The target is a histidine kinase/HSP90-like ATPase domain-containing protein from Streptomyces.

Target sequence, possibly a single domain, whose residues carry no prefix below: MSEARSWASDFLCGLSRMHPPASSDAHDDVLLVVSALSSNAFAFAPGPFTLTLGSTLSGRVHVALTDTNPTEPRPRPFDLNGCGGLGWHLINALAEQTIIGPEVDGKTVHTFLPW

Starting antibody Fv, with heavy (H:) and light (L:) chains each numbered sequentially: VH: EVQLVQSGPELKKPGASVKVSCKASGYLFAFYRMNWVRQAPGQGLEWMGWIRGLRDKLTYADDFKGRFVFSLDTSVSTAYLQISSLKAEDTAVYYCERQQESDNWGQGTLVTVSS VL: DIQVTQSPSSLSASVGDRVTITCITSTDIYNALNWYQQKPGKVPKLLISGASTLQPGVPSRFSGSGSGTDFTLTISSLQPEDVATYYCLQYWLSQLTFGQGTKVEIK

Co-folded model of the target and the binder:
């Protein structure tokens, strides 16, 4: 969803002015995680999703996505015929921490990225 | 199928160096942290730190800053642990372990340091 | 650094007994805690991830509970093959810490 990525970019621009990122990759990594989370929700969860961005007291960016699929994400096997299955690998690779929180009729994927 | 295959046992004298290898297969090697874990004879598990190819990240536990060096060769999907200035208390089994929710440990490498 | 206190350090129980092992962390780690089983001469085996998620192939008598700072591994009915040392591992963010281990034996 390009709207989610655009909204995240505006948040990060604001955050950068107050708390500049420690690494030149930090901004782009957050956007990649936002895109991967949104794409997974679109592909595998019916209904709308909610995207939340914030900063933590320890200076990390918290990206959370709540969807309507209670099934925990799992890495898919590598597929020789396409790019399938990279989204979750990318989220786990770029996030310093990932946590799955249960919801009544869905789940929240919490990610914490260095800033 | 994920596999981590470590190099064979080493017998060393104090003051020497050792390099333990951990060859990985079956997953996107650069995307996942590779942990190193030490277990001295009759003792518990001790986390030493991790290294990851993507974004060239690494972390050492406090007790392992100094004589312990992690490295990667992504062309052959292999992680390395180098220990310099070996001491008798470095005698232990050293494990590599892929950081993730799945259970992927190398078989362990016994390093024995004795005069 | 996050401190992990695992208790007890050892225990002895009869076959069929309910066994509990606890890990307490010095700070809130949400559910970022794993439980491992290690038998002598073997590599550690992951039993429970994310405090409560049972791994494939692990018997249903194993369960994990807790969040925040207090975590428990429960074996509902101890079996002879459960004789092992059990470890928790906190993995909040970039720093990991193993508990000291709990050696479980049969009376």
């Amino acid at each position: 969803m390009s709207e989610a990525r655009s909204w995240a970019s505006d948040f990060l621009c604001g955050l950068s002015r107050m708390h500049p990122p420690a690494s030149s990759d930090a901004h782009d990594d957050v956007l990649l995680v936002v895109s991967a989370l949104s794409s997974n929700a679109f592909a595998f969860a019916p209904g709308p999703f909610t995207l939340t961005l914030g900063s933590t007291l320890s200076g990390r960016v918290h990206v959370a996505l709540t969807d309507t699929n209670p099934t925990e994400p799992r890495p898919r096997p590598f597929d020789l015929n396409g790019c399938g299955g990279l989204g979750w690998h990318l989220i786990n690779a770029l996030a310093e921490q990932t946590i799955i929180g249960p919801e009544v009729d869905g789940k929240t994927v919490h990610t914490f990225l260095p800033w | 199928e994920v596999q981590l295959v470590q190099s064979g046992p080493e017998l060393k004298k104090p003051g020497a160096s050792v390099k333990v290898s951990c060859k990985a297969s079956g997953y996107l090697f650069a995307f996942y942290r590779m942990n190193w874990v030490r277990q001295a004879p009759g003792q518990g598990l001790e986390w030493m730190g991790w290294i990851r190819g993507l974004r060239d990240k690494l972390t050492y536990a406090d007790d392992f800053k100094g004589r312990f060096v992690f490295s990667l060769d992504t062309s052959v999907s292999t992680a390395y642990l180098q220990i310099s200035s070996l001491k008798a208390e470095d005698t232990a089994v050293y494990y590599c372990e892929r950081q993730q929710e799945s259970d992927n440990w190398g078989q362990g490498t016994l390093v024995t340091v004795s005069s | 650094d996050i401190q992990v206190t695992q208790s007890p350090s050892s225990l002895s129980a009869s076959v069929g007994d309910r066994v509990t092992i606890t890990c307490i962390t010095s700070t809130d780690i949400y559910n970022a805690l794993n439980w491992y089983q290690q038998k002598p001469g073997k590599v550690p085996k992951l039993l429970i991830s994310g405090a409560s998620t049972l791994q494939p192939g692990v018997p249903s008598r194993f369960s994990g509970s807790g969040s925040g700072t207090d975590f428990t591994l429960t074996i509902s009915s101890l079996q002879p093959e459960d004789v092992a040392t059990y470890y928790c591992l906190q993995y909040w963010l970039s720093q990991l810490t193993f508990g000291q281990g709990t050696k479980v034996e049969i009376k």

All structures and outcomes here are computed predictions, untested by experiment.

Design 1 makes the substitution H:F31P in CDR-H1, where the phenylalanine lies against the target's helical residues H89, L90 and A93. How does proline compare?

Result: It is a poorer predicted binder. Proline only grazes A93, and contacts fade elsewhere, including that of H:L28 with H89. The helix probably needs a larger nonpolar side chain to cover it.

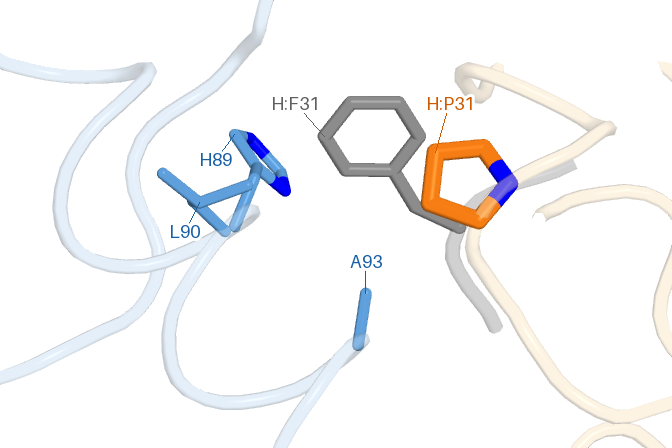
H:F31P beside H89, L90 and A93, with the old side chain gray, the new one orange and target residues blue. Throughout, dashed lines are the polar contacts of just the one model drawn; some don't hold up in repeat predictions, and the text doesn't count them.

Design 2 tries H:R55K in CDR-H2. The arginine rests against D25 and forms salt bridges with D25 and D29. What happens with lysine?

Result: The design is far less likely to bind, by the model, which cannot place it reliably. Charge alone seems insufficient: arginine's broad guanidinium group may span the two aspartates better than a single amine can.

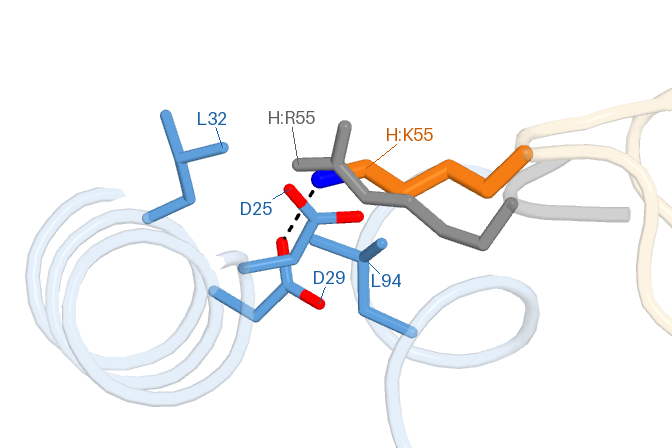
H:R55K with target D25, D29, L32 and L94.

Design 3 carries L:T53K, at a CDR-L2 position with no lasting target contact. What does a positive charge do here?

Result: Predicted binding is essentially unchanged. The lysine gains a salt bridge to E72, while L:L93 loses contact with F112. An exposed ion pair may add little, since water competes for both partners.

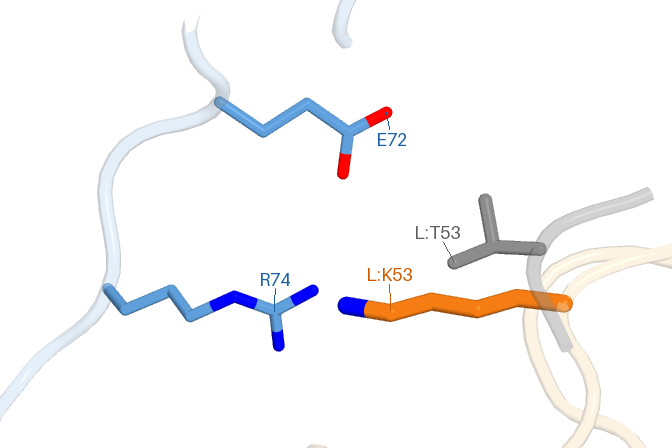
L:T53K with target E72 and R74.

Design 4 combines H:L28Y + H:Y32P + L:W92H. H:L28 touches H89, H:Y32 hydrogen-bonds to it, and L:W92 in CDR-L3 covers the strand residues Q97, I99 and F112. How does the combination fare?

Result: It ranks far lower, with no dependable binding arrangement. Losing a hydrogen-bonding group at the helix and shrinking the ring over the strands could both matter, but their effects cannot be separated.

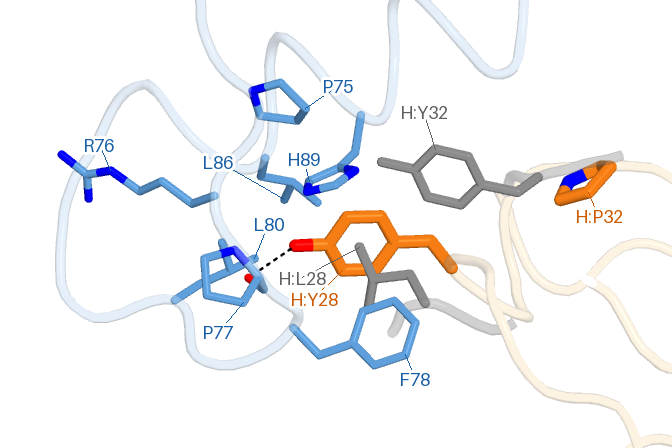
H:L28Y and H:Y32P with target P75, F78, H89 and nearby residues.

Design 5 introduces L:A32V in CDR-L1, where alanine just brushes Q97. What does a branched side chain change?

Result: The substitution is predicted to improve binding, and this design becomes the parent sequence. Valine sits against Q97 and I99, probably filling space that alanine leaves empty. Elsewhere, H:F31 gains L86 and L:L93 loses F112.

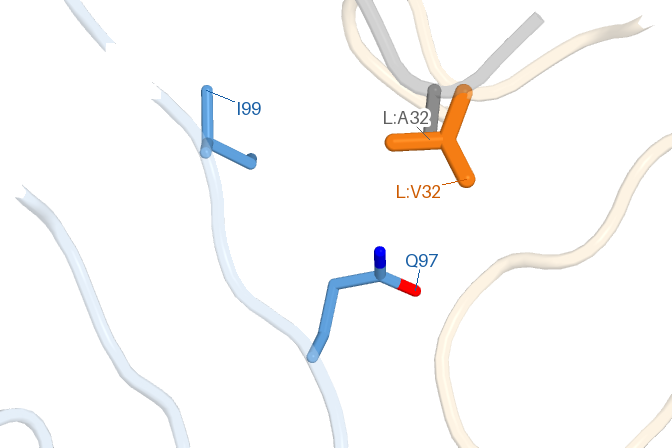
L:A32V with target Q97 and I99.

Design 6 makes H:L54F in CDR-H2, whose leucine contacts L94. How does an aromatic ring compare?

Result: It ranks about level with the parent sequence, which is retained. Phenylalanine reaches L90 and A93 as well as L94, but H:F31 loses L86 and hydrogen bonds shift around A95 and E96. These gains and losses may cancel.

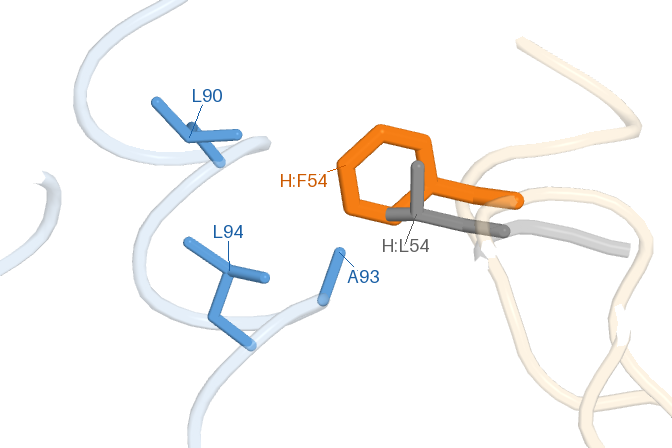
H:L54F with target L90, A93 and L94.

Design 7 tries L:L93K in CDR-L3. The leucine lies against R60 and E96, with a backbone hydrogen bond to Q97. What does lysine do between these charged neighbors?

Result: The model finds binding much less likely and settles on no reliable complex. Although E96 offers an opposite charge, repulsion from R60 and the cost of burying an amine plausibly outweigh it.

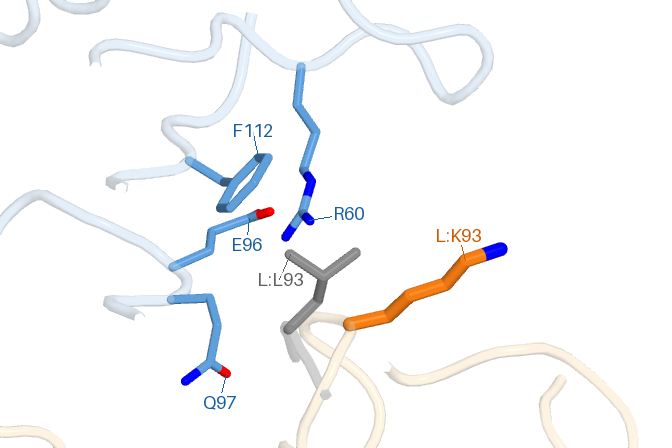
L:L93K with target R60, E96, Q97 and F112.

Design 8 combines H:F31P + H:Y32W + L:S94Y. H:F31 covers L86, H89, L90 and A93, H:Y32 hydrogen-bonds to H89, and L:S94 touches and hydrogen-bonds to E96. What is the joint effect?

Result: This is a far poorer predicted binder, with no trustworthy placement. H:F31P is already unfavorable alone, and the two bulkier side chains may add crowding.

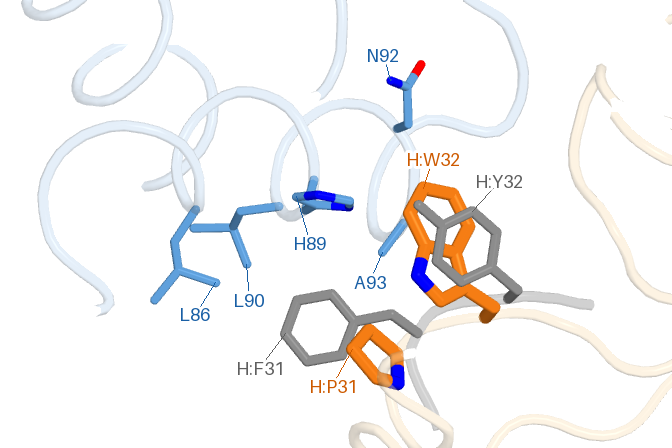
H:F31P and H:Y32W with target L86, H89, L90, N92 and A93.

Design 9 carries L:Y30I + L:Y91T + L:W92K. L:Y30 contacts I99, L:Y91 skims Q97, and L:W92 spans Q97, I99 and F112. How does replacing these aromatics play out?

Result: The set is predicted to impair binding severely, leaving the complex uncertain. The strands' largely nonpolar patch probably prefers rings to smaller or charged groups, though no single substitution can be blamed.

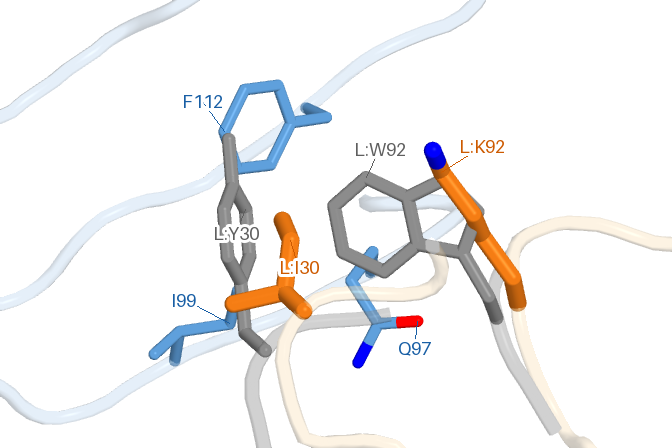
L:W92K and L:Y30I with target Q97, I99 and F112.

Design 10 makes H:L28V in CDR-H1. In the current parent sequence, the leucine touches F78 and H89. What does shortening it do?

Result: The ranking hardly moves. Valine keeps F78 but not H89, and H:L54 gains contact with A93. The leucine's reach to H89 appears dispensable.

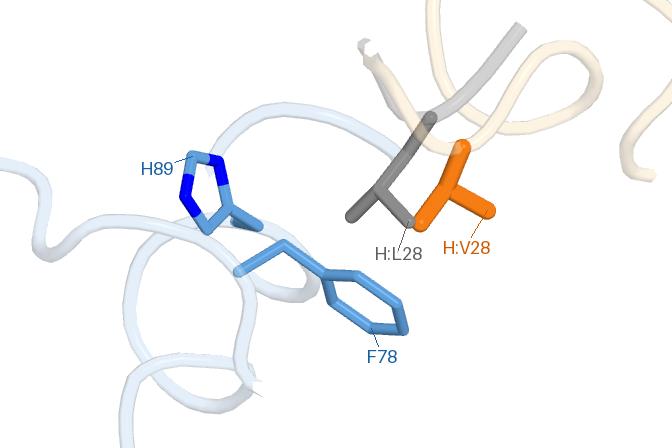
H:L28V with target F78 and H89.

Design 11 tries H:L28T, replacing the same leucine against F78 and H89. Does polarity matter here?

Result: By the model, it is about as likely to bind as the parent sequence. Threonine only brushes F78, H:F31 loses L86 and L90, and H:L54 gains A93. Position 28 seems to tolerate small branched side chains, polar or not.

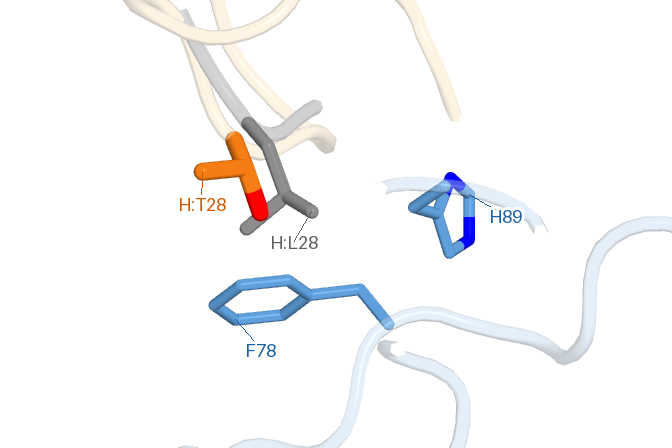
H:L28T with target F78 and H89.

Design 12 combines H:L28P + H:Q99M + L:V32A. H:L28 touches F78 and H89, H:Q99 in CDR-H3 makes no persistent contact, and L:V32 meets Q97 and I99. Where does it rank?

Result: It ranks lower. Neither proline nor methionine engages the target steadily, and alanine merely grazes Q97. Undoing the favorable valine is a likely cause, though the other substitutions may contribute.

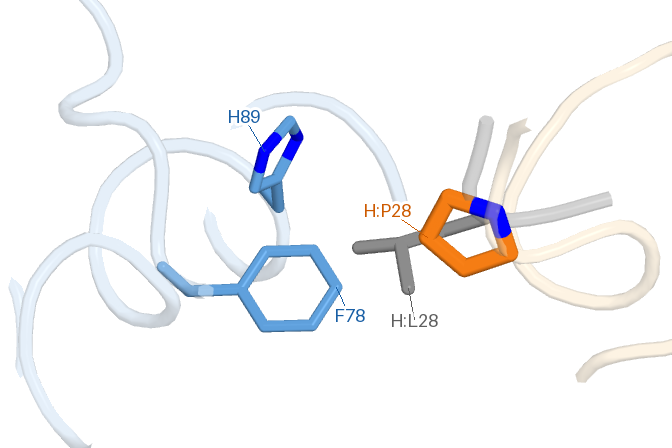
H:L28P with target F78 and H89.

Design 13 isolates L:S94Y in CDR-L3, where serine touches and hydrogen-bonds to E96. How does tyrosine's hydroxyl compare?

Result: Binding is predicted to suffer greatly. Tyrosine still contacts E96 but makes no hydrogen bond, while L:L93 loses E96 and H:F31 loses L86. The ring may crowd the loop away from the strand, although these contact changes only partly explain so large a drop.

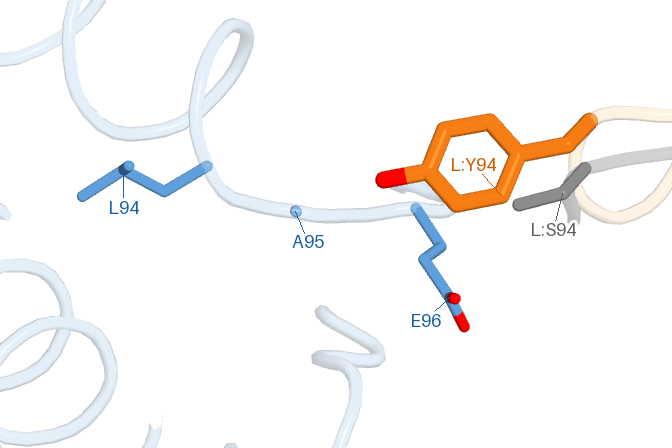
L:S94Y with target L94, A95 and E96.

Design 14 introduces H:R52Q in CDR-H2. The arginine hydrogen-bonds to the backbone of A93. What follows from a shorter, neutral side chain?

Result: It is a better predicted binder and becomes the parent sequence. Glutamine keeps the hydrogen bond and also nestles against A93. H:K57 now bonds to the backbone of A93 and L94, and H:R33 to that of A95, though H:L54 loosens from L94 and L:S94 loses its bond to E96. Removing arginine's bulk and charge may let its positive neighbors approach the helix end.

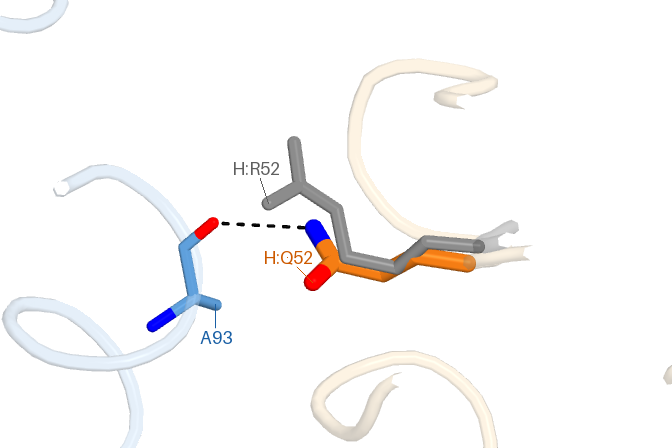
H:R52Q with target A93.

Design 15 carries H:L28G + H:R33F + H:L54Y. H:L28 touches F78 and H89, H:R33 in CDR-H1 hydrogen-bonds to the A95 backbone, and H:L54 now only skims L90, A93 and L94. What is the net effect?

Result: The design ranks much lower. Tyrosine lies against L90, A93 and L94, but glycine makes no steady contact, phenylalanine just brushes A95, and H:K57 loses its bond to L94. The lost hydrogen bonds to the backbone are a plausible cause, though no substitution is isolated.

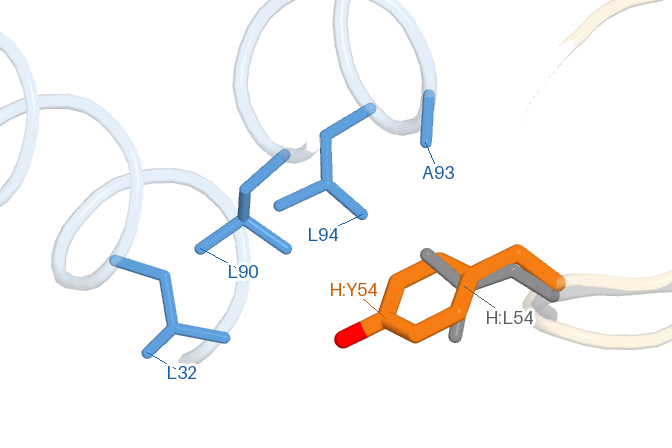
H:L54Y with target L32, L90, A93 and L94.

Design 16 combines H:L54F + H:Q99I + H:E101D. H:L54 lightly touches L90, A93 and L94, while the two CDR-H3 residues have no stable target contact. How does this set fare?

Result: It is more likely to bind, by the model, and becomes the parent sequence. Phenylalanine covers L90, A93 and L94. Aspartate meets P75 and hydrogen-bonds to W88 and N92, while isoleucine stays out of steady contact. Fuller coverage of the helix may help, but H:L54F alone was neutral in an earlier parent, so the credit belongs to the set.

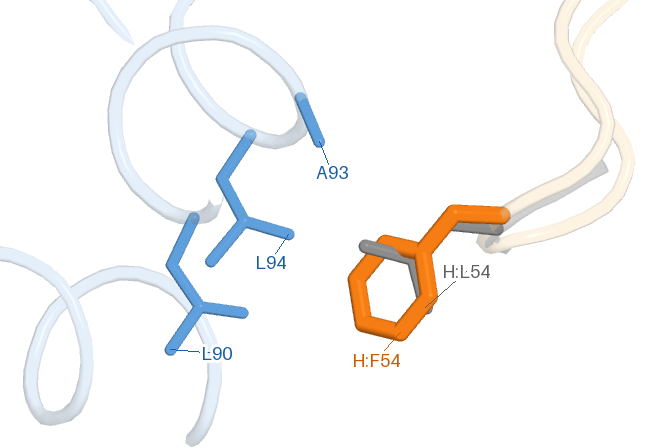
H:L54F with target L90, A93 and L94.

Design 17 makes H:R55N, replacing the arginine paired with D25 and D29. What does a neutral amide do here?

Result: It is predicted to impair binding. Asparagine only grazes D29 and L94, the salt bridges disappear, and H:K57 loses its bond to A93. Together with the lysine variant, this suggests that the site favors arginine's particular combination of reach, shape and charge.

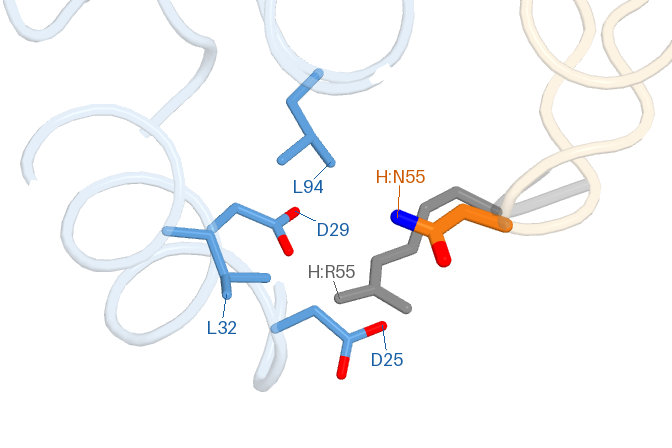
H:R55N with target D25, D29, L32 and L94.

Design 18 tries H:D101L in CDR-H3. The aspartate touches P75 and hydrogen-bonds to W88 and N92. How does a nonpolar side chain of similar size compare?

Result: Predicted binding stays about the same, and the parent sequence is kept. Leucine retains P75 without the hydrogen bonds. Those bonds may do little more than repay the cost of stripping water from aspartate.

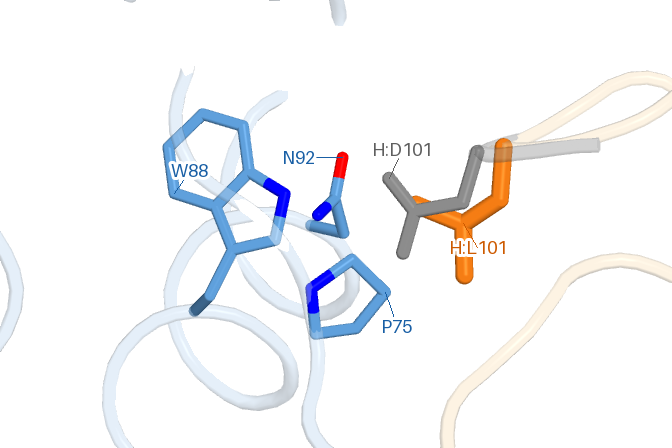
H:D101L with target P75, W88 and N92.

The best overall is design 16, which carries L:A32V + H:R52Q + H:L54F + H:Q99I + H:E101D. It ranks far above the start, and its interface is predicted with confidence.

Final sequence: VH: EVQLVQSGPELKKPGASVKVSCKASGYLFAFYRMNWVRQAPGQGLEWMGWIQGFRDKLTYADDFKGRFVFSLDTSVSTAYLQISSLKAEDTAVYYCERIQDSDNWGQGTLVTVSS VL: DIQVTQSPSSLSASVGDRVTITCITSTDIYNVLNWYQQKPGKVPKLLISGASTLQPGVPSRFSGSGSGTDFTLTISSLQPEDVATYYCLQYWLSQLTFGQGTKVEIK

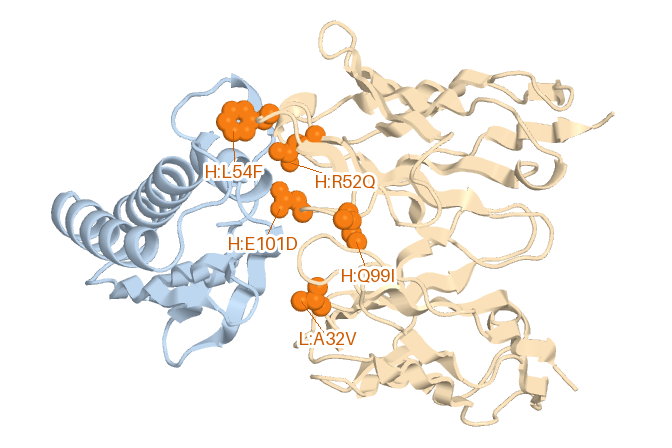
The final complex, with the target pale blue, the binder pale orange and side chains that differ from the start as orange spheres.

The predictions favor a binder that covers both the helix around H89 and the strands around Q97. On the helix, they favor a large nonpolar ring at H:31, with H:F54 over L90, A93 and L94 and H:Y32 hydrogen-bonding to H89 and N92. At the helix end, neutral glutamine is preferred to arginine at H:52, alongside H:R33 and H:K57 as hydrogen-bond donors to the backbone of A93 to A95. The acidic pair D25 and D29 calls for arginine at H:55.

On the strands, the predictions favor valine over alanine at L:32, leucine at L:93 and a small serine at L:94 beside E96. The aromatics L:Y30 and L:W92 look worth keeping, although they are only replaced in combinations. H:28, H:101 and L:53 allow some variation. The choices to avoid are proline at H:31, lysine or asparagine at H:55, lysine at L:93 and tyrosine at L:94.